Interviewer: The target is a GFA family protein from an unclassified Novosphingobium: MATARCSCGQLSLEVEGEPVLNALCHCSDCRRRTGSAFGWQAYFLEAQVSPPSGQSKARSVPVAEPQTRHFCTECGTTLWWTQGLGPGLIGVPGGAFEANALEEPNASYRDENRCSWLSIPGGWTVYP

The starting binder is a nanobody, numbered sequentially rather than by an antibody scheme: EVQLVESGGGLVQAGGSLRLSCVASGIDYKKRVMAWYRQPPGNERDWVATIADGLTQYADSVKGRFTVSRDNAKNTLYLQMNSLEPEDTATYYCWDFPGNIWGQGTLVTVSS

The two are predicted to dock like this:
Amino acid sequence: MATARCSCGQLSLEVEGEPVLNALCHCSDCRRRTGSAFGWQAYFLEAQVSPPSGQSKARSVPVAEPQTRHFCTECGTTLWWTQGLGPGLIGVPGGAFEANALEEPNASYRDENRCSWLSIPGGWTVYP
Amino acid sequence: EVQLVESGGGLVQAGGSLRLSCVASGIDYKKRVMAWYRQPPGNERDWVATIADGLTQYADSVKGRFTVSRDNAKNTLYLQMNSLEPEDTATYYCWDFPGNIWGQGTLVTVSS
């Protein structure tokens, strides 16, 4: 059992088990939405995720594949998202968990856009 | 390259059963999130079922009638469809996430 929290702590989400997909994404949307060199995306099945605690709002965004992003009403942290094609997956930023609460990511997506100063550990699957 | 090929579609009478297959190539299948979608004639694609690491989830419209499974040794995803209804008529696609890779589809027609 692990807990993801927004920056201010009032919005939280509990998960059971490990993410079914755990990756860094280097696309421009992930870099812009996070203000970081990448988005750390941890995906869970709906059955792994407990109902959230705290106050959130939702916004549908028409990026390459539409997403509904759920964010904290107090601090604005996006704490989970769902895909427009709803395969029963919940996306959670890996950085919203305590350090080392999740396993290390094992994939790098849109790697062609990765900042040149980043190295990807050996053994990860790399997708352009 | 990852490629997905669906098969097993066809014409079946209402109440019947059909098993679809999706053979994957070019990937380590056991670490993927795989799903089935369907596109009824003239409509949008709808999610049907997801399988990841032994966990499964189903759309409400197919629960209890459809079963998704996979055979990692054969690198193959299956959709067992029972108690078929005319409303199940659609082109069925398998889908790989996170690669966002689709197969070409296999047509299922359910006649009354």
């Amino acid at each position: 059992m692990a807990t993801a929290r927004c920056s201010c702590g009032q919005l939280s989400l509990e998960v059971e088990g490990e993410p079914v997909l755990n990756a860094l994404c280097h696309c421009s949307d992930c870099r812009r939405r996070t203000g970081s060199a990448f988005g750390w995306q941890a995906y869970f099945l709906e059955a792994q995720v407990s109902p959230p605690s705290g106050q959130s709002k939702a916004r549908s965004v028409p990026v390459a594949e539409p997403q509904t992003r759920h964010f904290c009403t107090e601090c604005g942290t996006t704490l989970w998202w769902t895909q427009g094609l709803g395969p029963g997956l919940i996306g959670v930023p890996g950085g919203a968990f305590e350090a080392n609460a999740l396993e290390e990511p094992n994939a790098s997506y849109r790697d062609e856009n990765r900042c040149s100063w980043l190295s990807i550990p050996g053994g990860w699957t790399v997708y352009p | 390259e990852v490629q997905l090929v669906e098969s097993g579609g066809g014409l079946v009478q209402a109440g019947g059963s059909l098993r679809l297959s999706c053979v994957a190539s070019g990937i380590d299948y056991k670490k993927r999130v795989m799903a089935w979608y369907r596109q009824p004639p003239g409509n949008e694609r709808d999610w049907v079922a997801t399988i990841a690491d032994g966990l499964t989830q189903y759309a409400d419209s197919v629960k209890g009638r459809f079963t998704v499974s996979r055979d990692n040794a054969k690198n193959t995803l299956y959709l067992q469809m029972n108690s078929l209804e005319p409303e199940d008529t659609a082109t069925y696609y398998c889908w790989d996430f996170p690669g966002n890779i689709w197969g070409q589809g296999t047509l299922v027609t359910v006649s009354s």

How does it sit?

Designer: All structures and binding changes here are computed predictions, not laboratory measurements. In CDR3, F97 rests against target L21, Y43 and L89, and P98 against target L21 and Y109. In CDR1, V33 meets target V20 and L89, while R32 hydrogen-bonds to target Y127. CDR2 lies across target V20 and L45, and framework Y37, W47 and W102 cover target L85 and P87.

Interviewer: Binder A52 in CDR2 touches target V20, and F97 touches target L21, Y43 and L89. Does A52P with F97W retain, exceed or fall short of the starting binding?

Designer: It falls short in the prediction, with no reliable pose. Proline may strain the loop, or tryptophan may crowd the site, but their effects can't be separated.

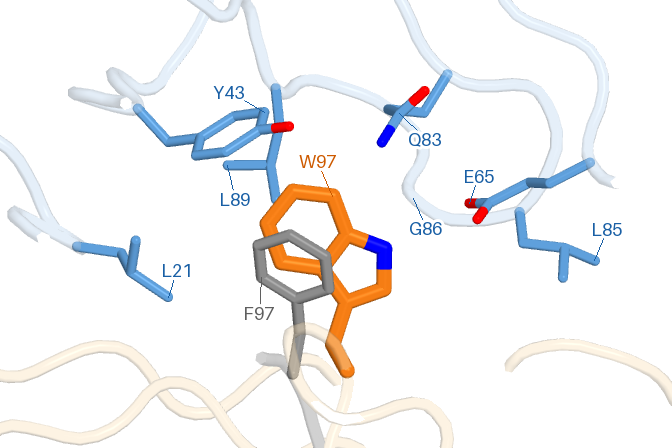
F97W, old side chain gray and new orange, with target residues including L21, Y43 and L89 in blue. Here and below, any dashes link polar atoms that lie close in one sampled model; the description keeps to bonds found in a majority of the models.

Interviewer: At those same contacts, does A52R with F97Y compromise binding?

Designer: Yes, predicted binding drops sharply, and the pose is uncertain. Both replacements bring polar groups to largely hydrophobic contacts, which may be costly.

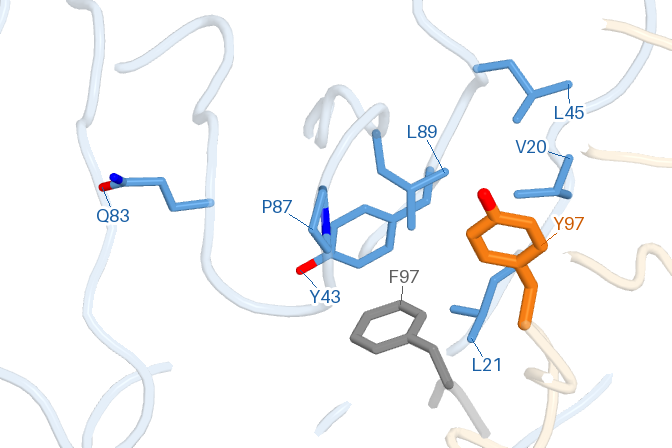
F97Y near target L21, Y43 and L89.

Interviewer: Binder R32 bonds to target Y127. Q57 in CDR2 touches target L45 and hydrogen-bonds to the backbone of target E46, A47 and G88. Does R32H with Q57L help or hurt?

Designer: It helps predicted binding, and both replacements enter the baseline. H32 lies against target Y109 and Y127, while L57 only grazes target P87 and G88. Binder I27 gains target Y127 and K31 gains target N106, though V33 leaves target V20. A ring may suit those tyrosines, but neither replacement earns sole credit.

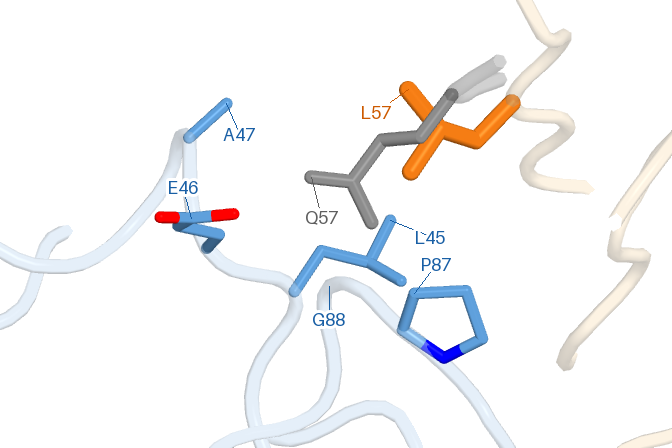
Q57L beside target L45, E46, A47, P87 and G88.

Interviewer: Binder T50 in CDR2 has no lasting target contact. Does T50Y weaken binding?

Designer: Yes, as modelled, it does. Yet the tyrosine hydrogen-bonds to the backbone of target G86 and P87 and touches target G86 and L89. These added contacts don't explain the loss.

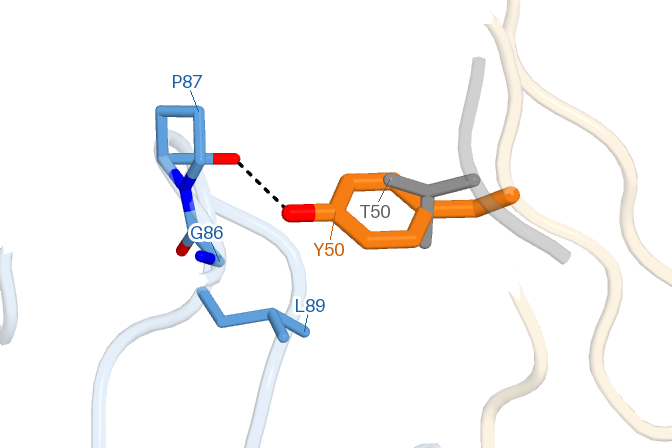
T50Y with target G86, P87 and L89.

Interviewer: Binder N100 in CDR3 hydrogen-bonds to target E65. What's the verdict on N100R?

Designer: Unfavorable: weaker predicted binding. Arginine forms a salt bridge with target E65, but the binder shifts. Despite some new contacts, I27 loses target Y127, W95 loses target G86, and F97 loses target Q83. Accommodating the longer side chain may cost more than the charge pair returns.

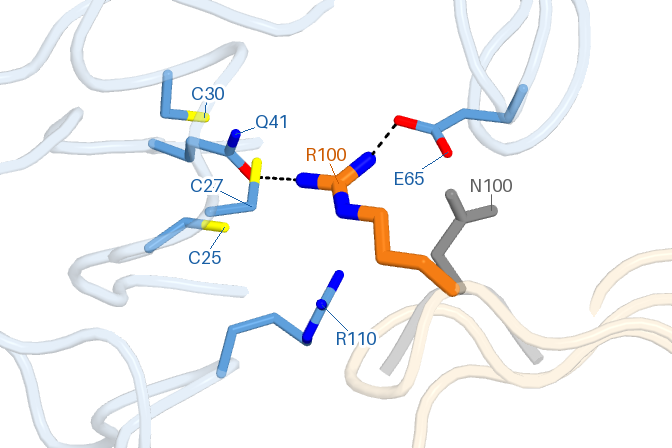
N100R near target Q41, E65 and R110, with the old binder overlaid on the new pose.

Interviewer: In CDR1, D28 makes a backbone hydrogen bond with target Y127, which binder Y29 just brushes. How does D28T with Y29T compare with the baseline?

Designer: Its computed binding falls short. Neither threonine keeps a steady contact, and the binder moves, losing contacts with target N106, V20 and G86. The original pair may help shape the loop.

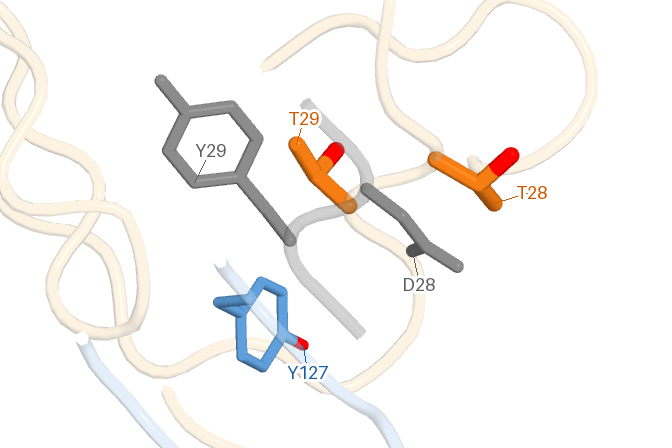
D28T and Y29T beside target Y127.

Interviewer: Binder Y29 skims target Y127, and L55 in CDR2 leans on target L45. Does Y29L with L55I compromise binding?

Designer: Yes, severely, the prediction says. No dependable pose emerges, so contacts can't tell us why.

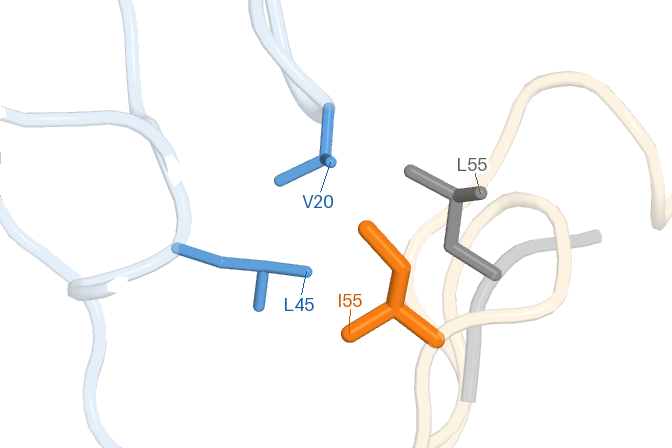
L55I with target V20 and L45.

Interviewer: Binder L57 grazes target P87 and G88, while F97 now meets target L21, Y43, Q83 and L89. Does L57H with F97V help or hurt?

Designer: It hurts predicted binding greatly. The pose shifts, H57 makes only glancing contacts, and V97 touches target L85 instead of the old partners. Valine is probably too small to replace the ring, though histidine may share the blame.

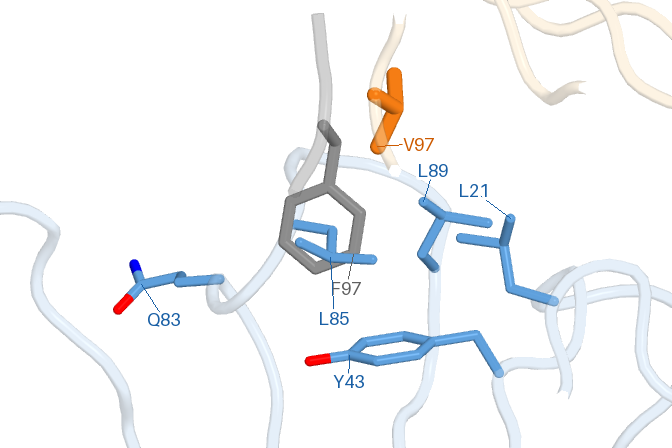
F97V among target L21, Y43, Q83, L85 and L89.

Interviewer: Binder V33 shares target L21 and L89 with F97. Does V33F with F97I weaken binding?

Designer: Yes, modelled binding is far weaker, with no trustworthy pose. Moving the ring to position 33 might crowd one spot while underfilling the other.

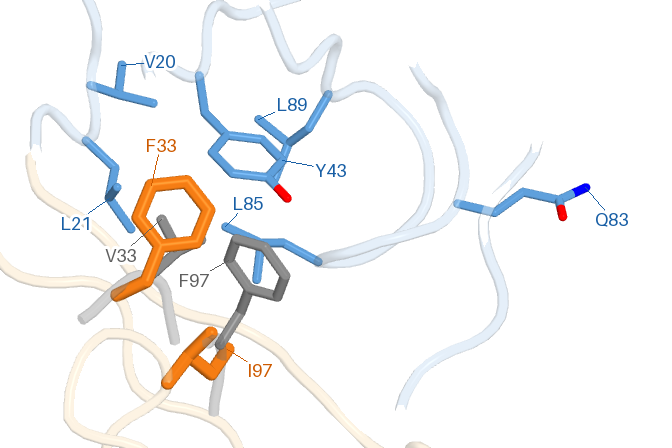
V33F and F97I near target V20, L21, Y43 and L89.

Interviewer: Binder L55 rests on target L45. What's the verdict on L55S?

Designer: Indifferent: no real predicted change, so the baseline keeps leucine. Serine hardly reaches target L45, suggesting that this contact contributes little.

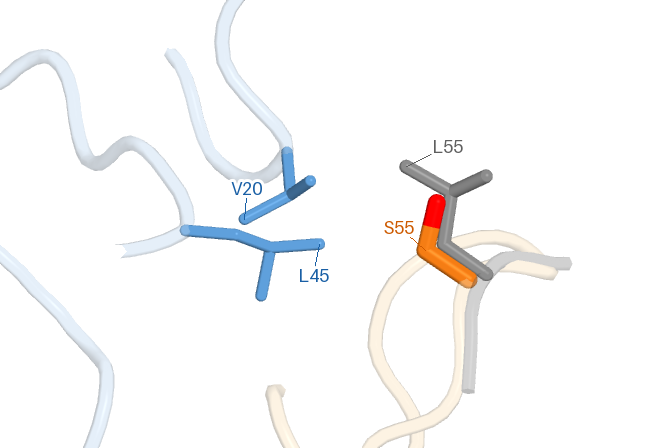
L55S beside target V20 and L45.

Interviewer: Binder V33 contacts target L21 and L89. Does V33G retain, exceed or fall short of baseline binding?

Designer: It falls far short in the prediction, and its placement is unclear. Glycine removes the side chain and frees the backbone, so it may both leave a hole and loosen the loop.

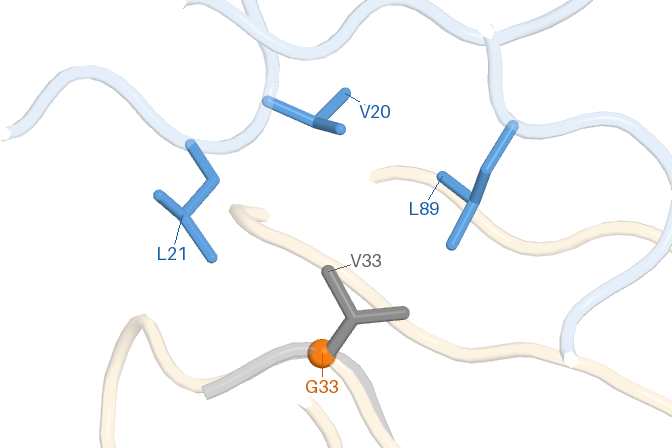
V33G overlaid on the earlier design's pose, with target V20, L21 and L89.

Interviewer: Binder I27 in CDR1 touches target Y127, and F97 sits against target L21, Y43, Q83 and L89. Does I27L with F97L compromise binding?

Designer: Yes, it is expected to. The binder shifts, L27 has no stable contact, and L97 moves to target L85. Both replacements remain hydrophobic, so shape probably matters at one or both positions.

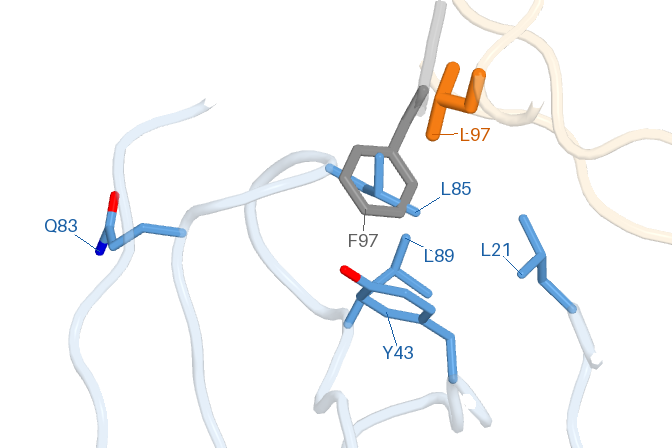
F97L with target L21, Y43, Q83, L85 and L89.

Interviewer: Binder D53 in CDR2 scarcely meets target V20. Does D53K help or hurt?

Designer: It helps computed binding and joins the baseline. Lysine lies along target V20 and hydrogen-bonds to the backbone of target P19. Binder K31 also gains a bond to target T125 and L55 reaches target Q48, while F97 loses target Q83. Lysine likely suits this spot by offering a long carbon chain and a donor, both absent from aspartate's side chain.

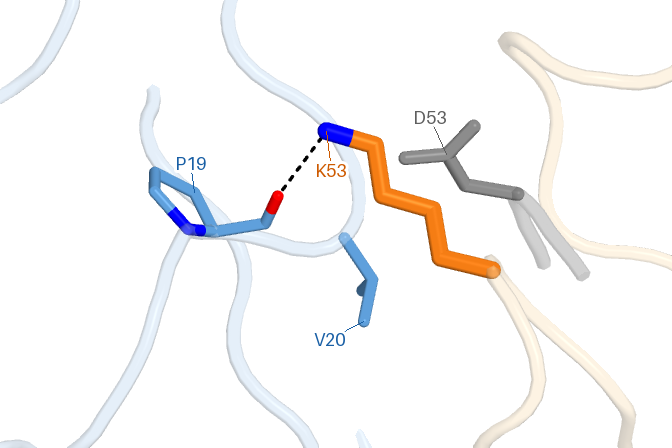
D53K beside target P19 and V20.

Interviewer: Binder G99 in CDR3 makes no consistent target contact. Does G99L weaken binding?

Designer: No, it is predicted to strengthen it, and this design becomes the baseline. Leucine settles against target Y109 and Y127, probably burying aromatic surface that glycine cannot cover.

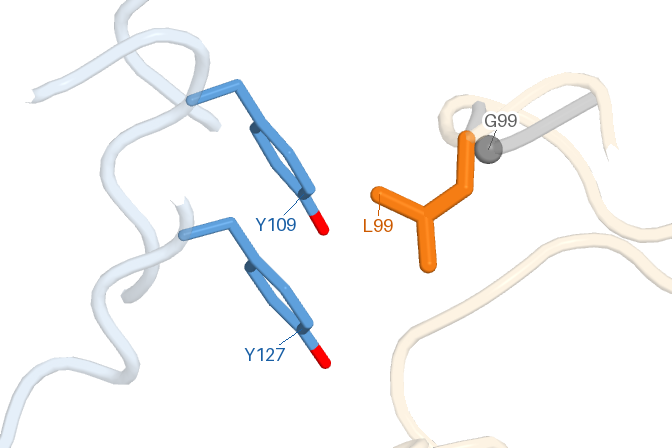
G99L with target Y109 and Y127.

Interviewer: Binder V33 now touches only target L89. What's the verdict on V33I?

Designer: Indifferent: modelled binding is about the same, and the baseline stays. Isoleucine reaches target V20, L21 and L89, but binder F97 loses target L89, so the changes may cancel.

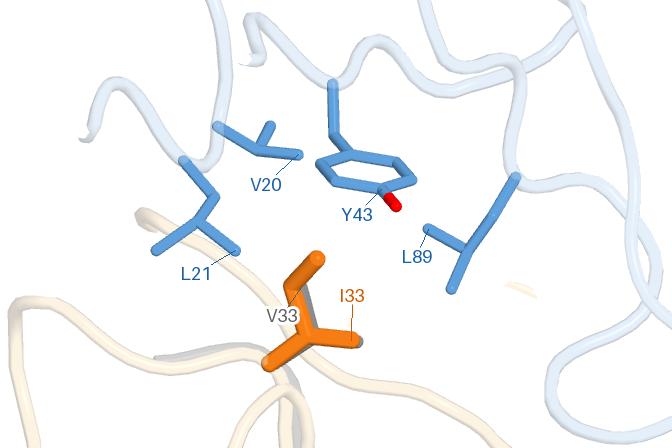
V33I among target V20, L21, Y43 and L89.

Interviewer: Binder P98 rests on target L21 and Y109, and V33 on target L89. Does V33I with P98K retain, exceed or fall short of baseline binding?

Designer: It exceeds it in the prediction, and both replacements are kept. I33 again reaches target V20, L21 and L89. K98 keeps proline's partners, adds target C25 and hydrogen-bonds to target Q41. Since V33I alone changes little, lysine's reach and donor tip likely supply the gain, though they may depend on I33.

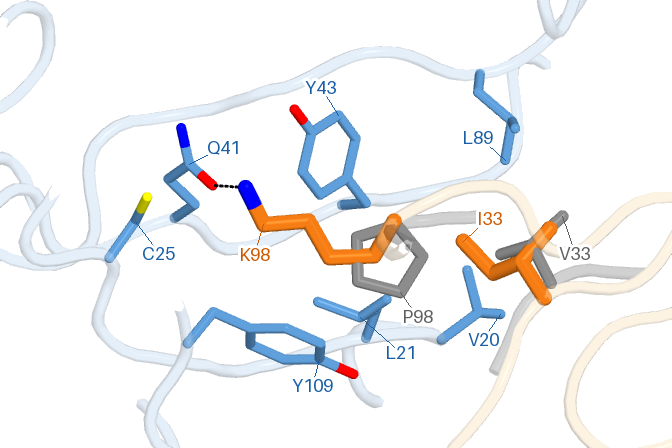
V33I and P98K near target V20, L21, C25, Q41, L89 and Y109.

Interviewer: Which design is best overall?

Designer: The one carrying R32H, V33I, D53K, Q57L, P98K and G99L, which has a confidently modelled interface and far better predicted binding than the start: EVQLVESGGGLVQAGGSLRLSCVASGIDYKKHIMAWYRQPPGNERDWVATIAKGLTLYADSVKGRFTVSRDNAKNTLYLQMNSLEPEDTATYYCWDFKLNIWGQGTLVTVSS

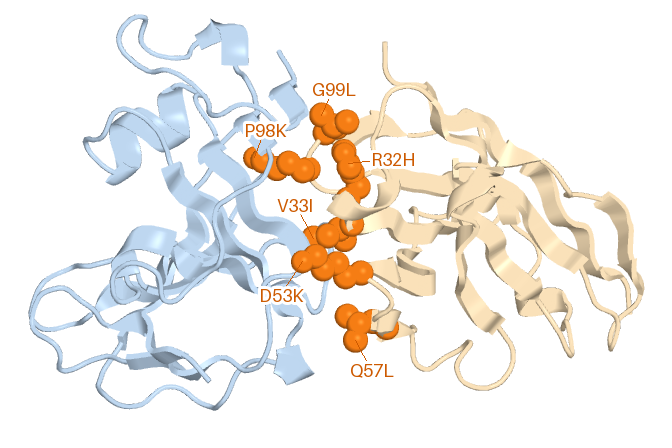
The whole final complex, target pale blue and binder pale orange, with side chains that differ from the start as orange spheres.

Interviewer: What does this target want from a binder?

Designer: The predictions favor a closely fitted hydrophobic center, with phenylalanine at binder 97 and valine or isoleucine at 33 covering target V20, L21, Y43 and L89. Binder Y37, W47, W95 and W102 cover the target's L85 to P87 loop, though no replacement tests them. Around target Y109 and Y127, the favored set is binder I27, H32 and L99.

They also favor lysines at binder 53 and 98, which pack along their length and hydrogen-bond at the tip. In the final model, K53 also forms a salt bridge with target E103. Binder 55 tolerates serine.

The predictions argue against glycine at binder 33, tyrosine at 50, arginine at 100 and paired threonines at 28 and 29. Every design replacing F97 also fares worse, although each carries a second replacement. An added hydrogen bond or salt bridge is no guarantee of better predicted binding, so judge it alongside what happens to the rest of the interface.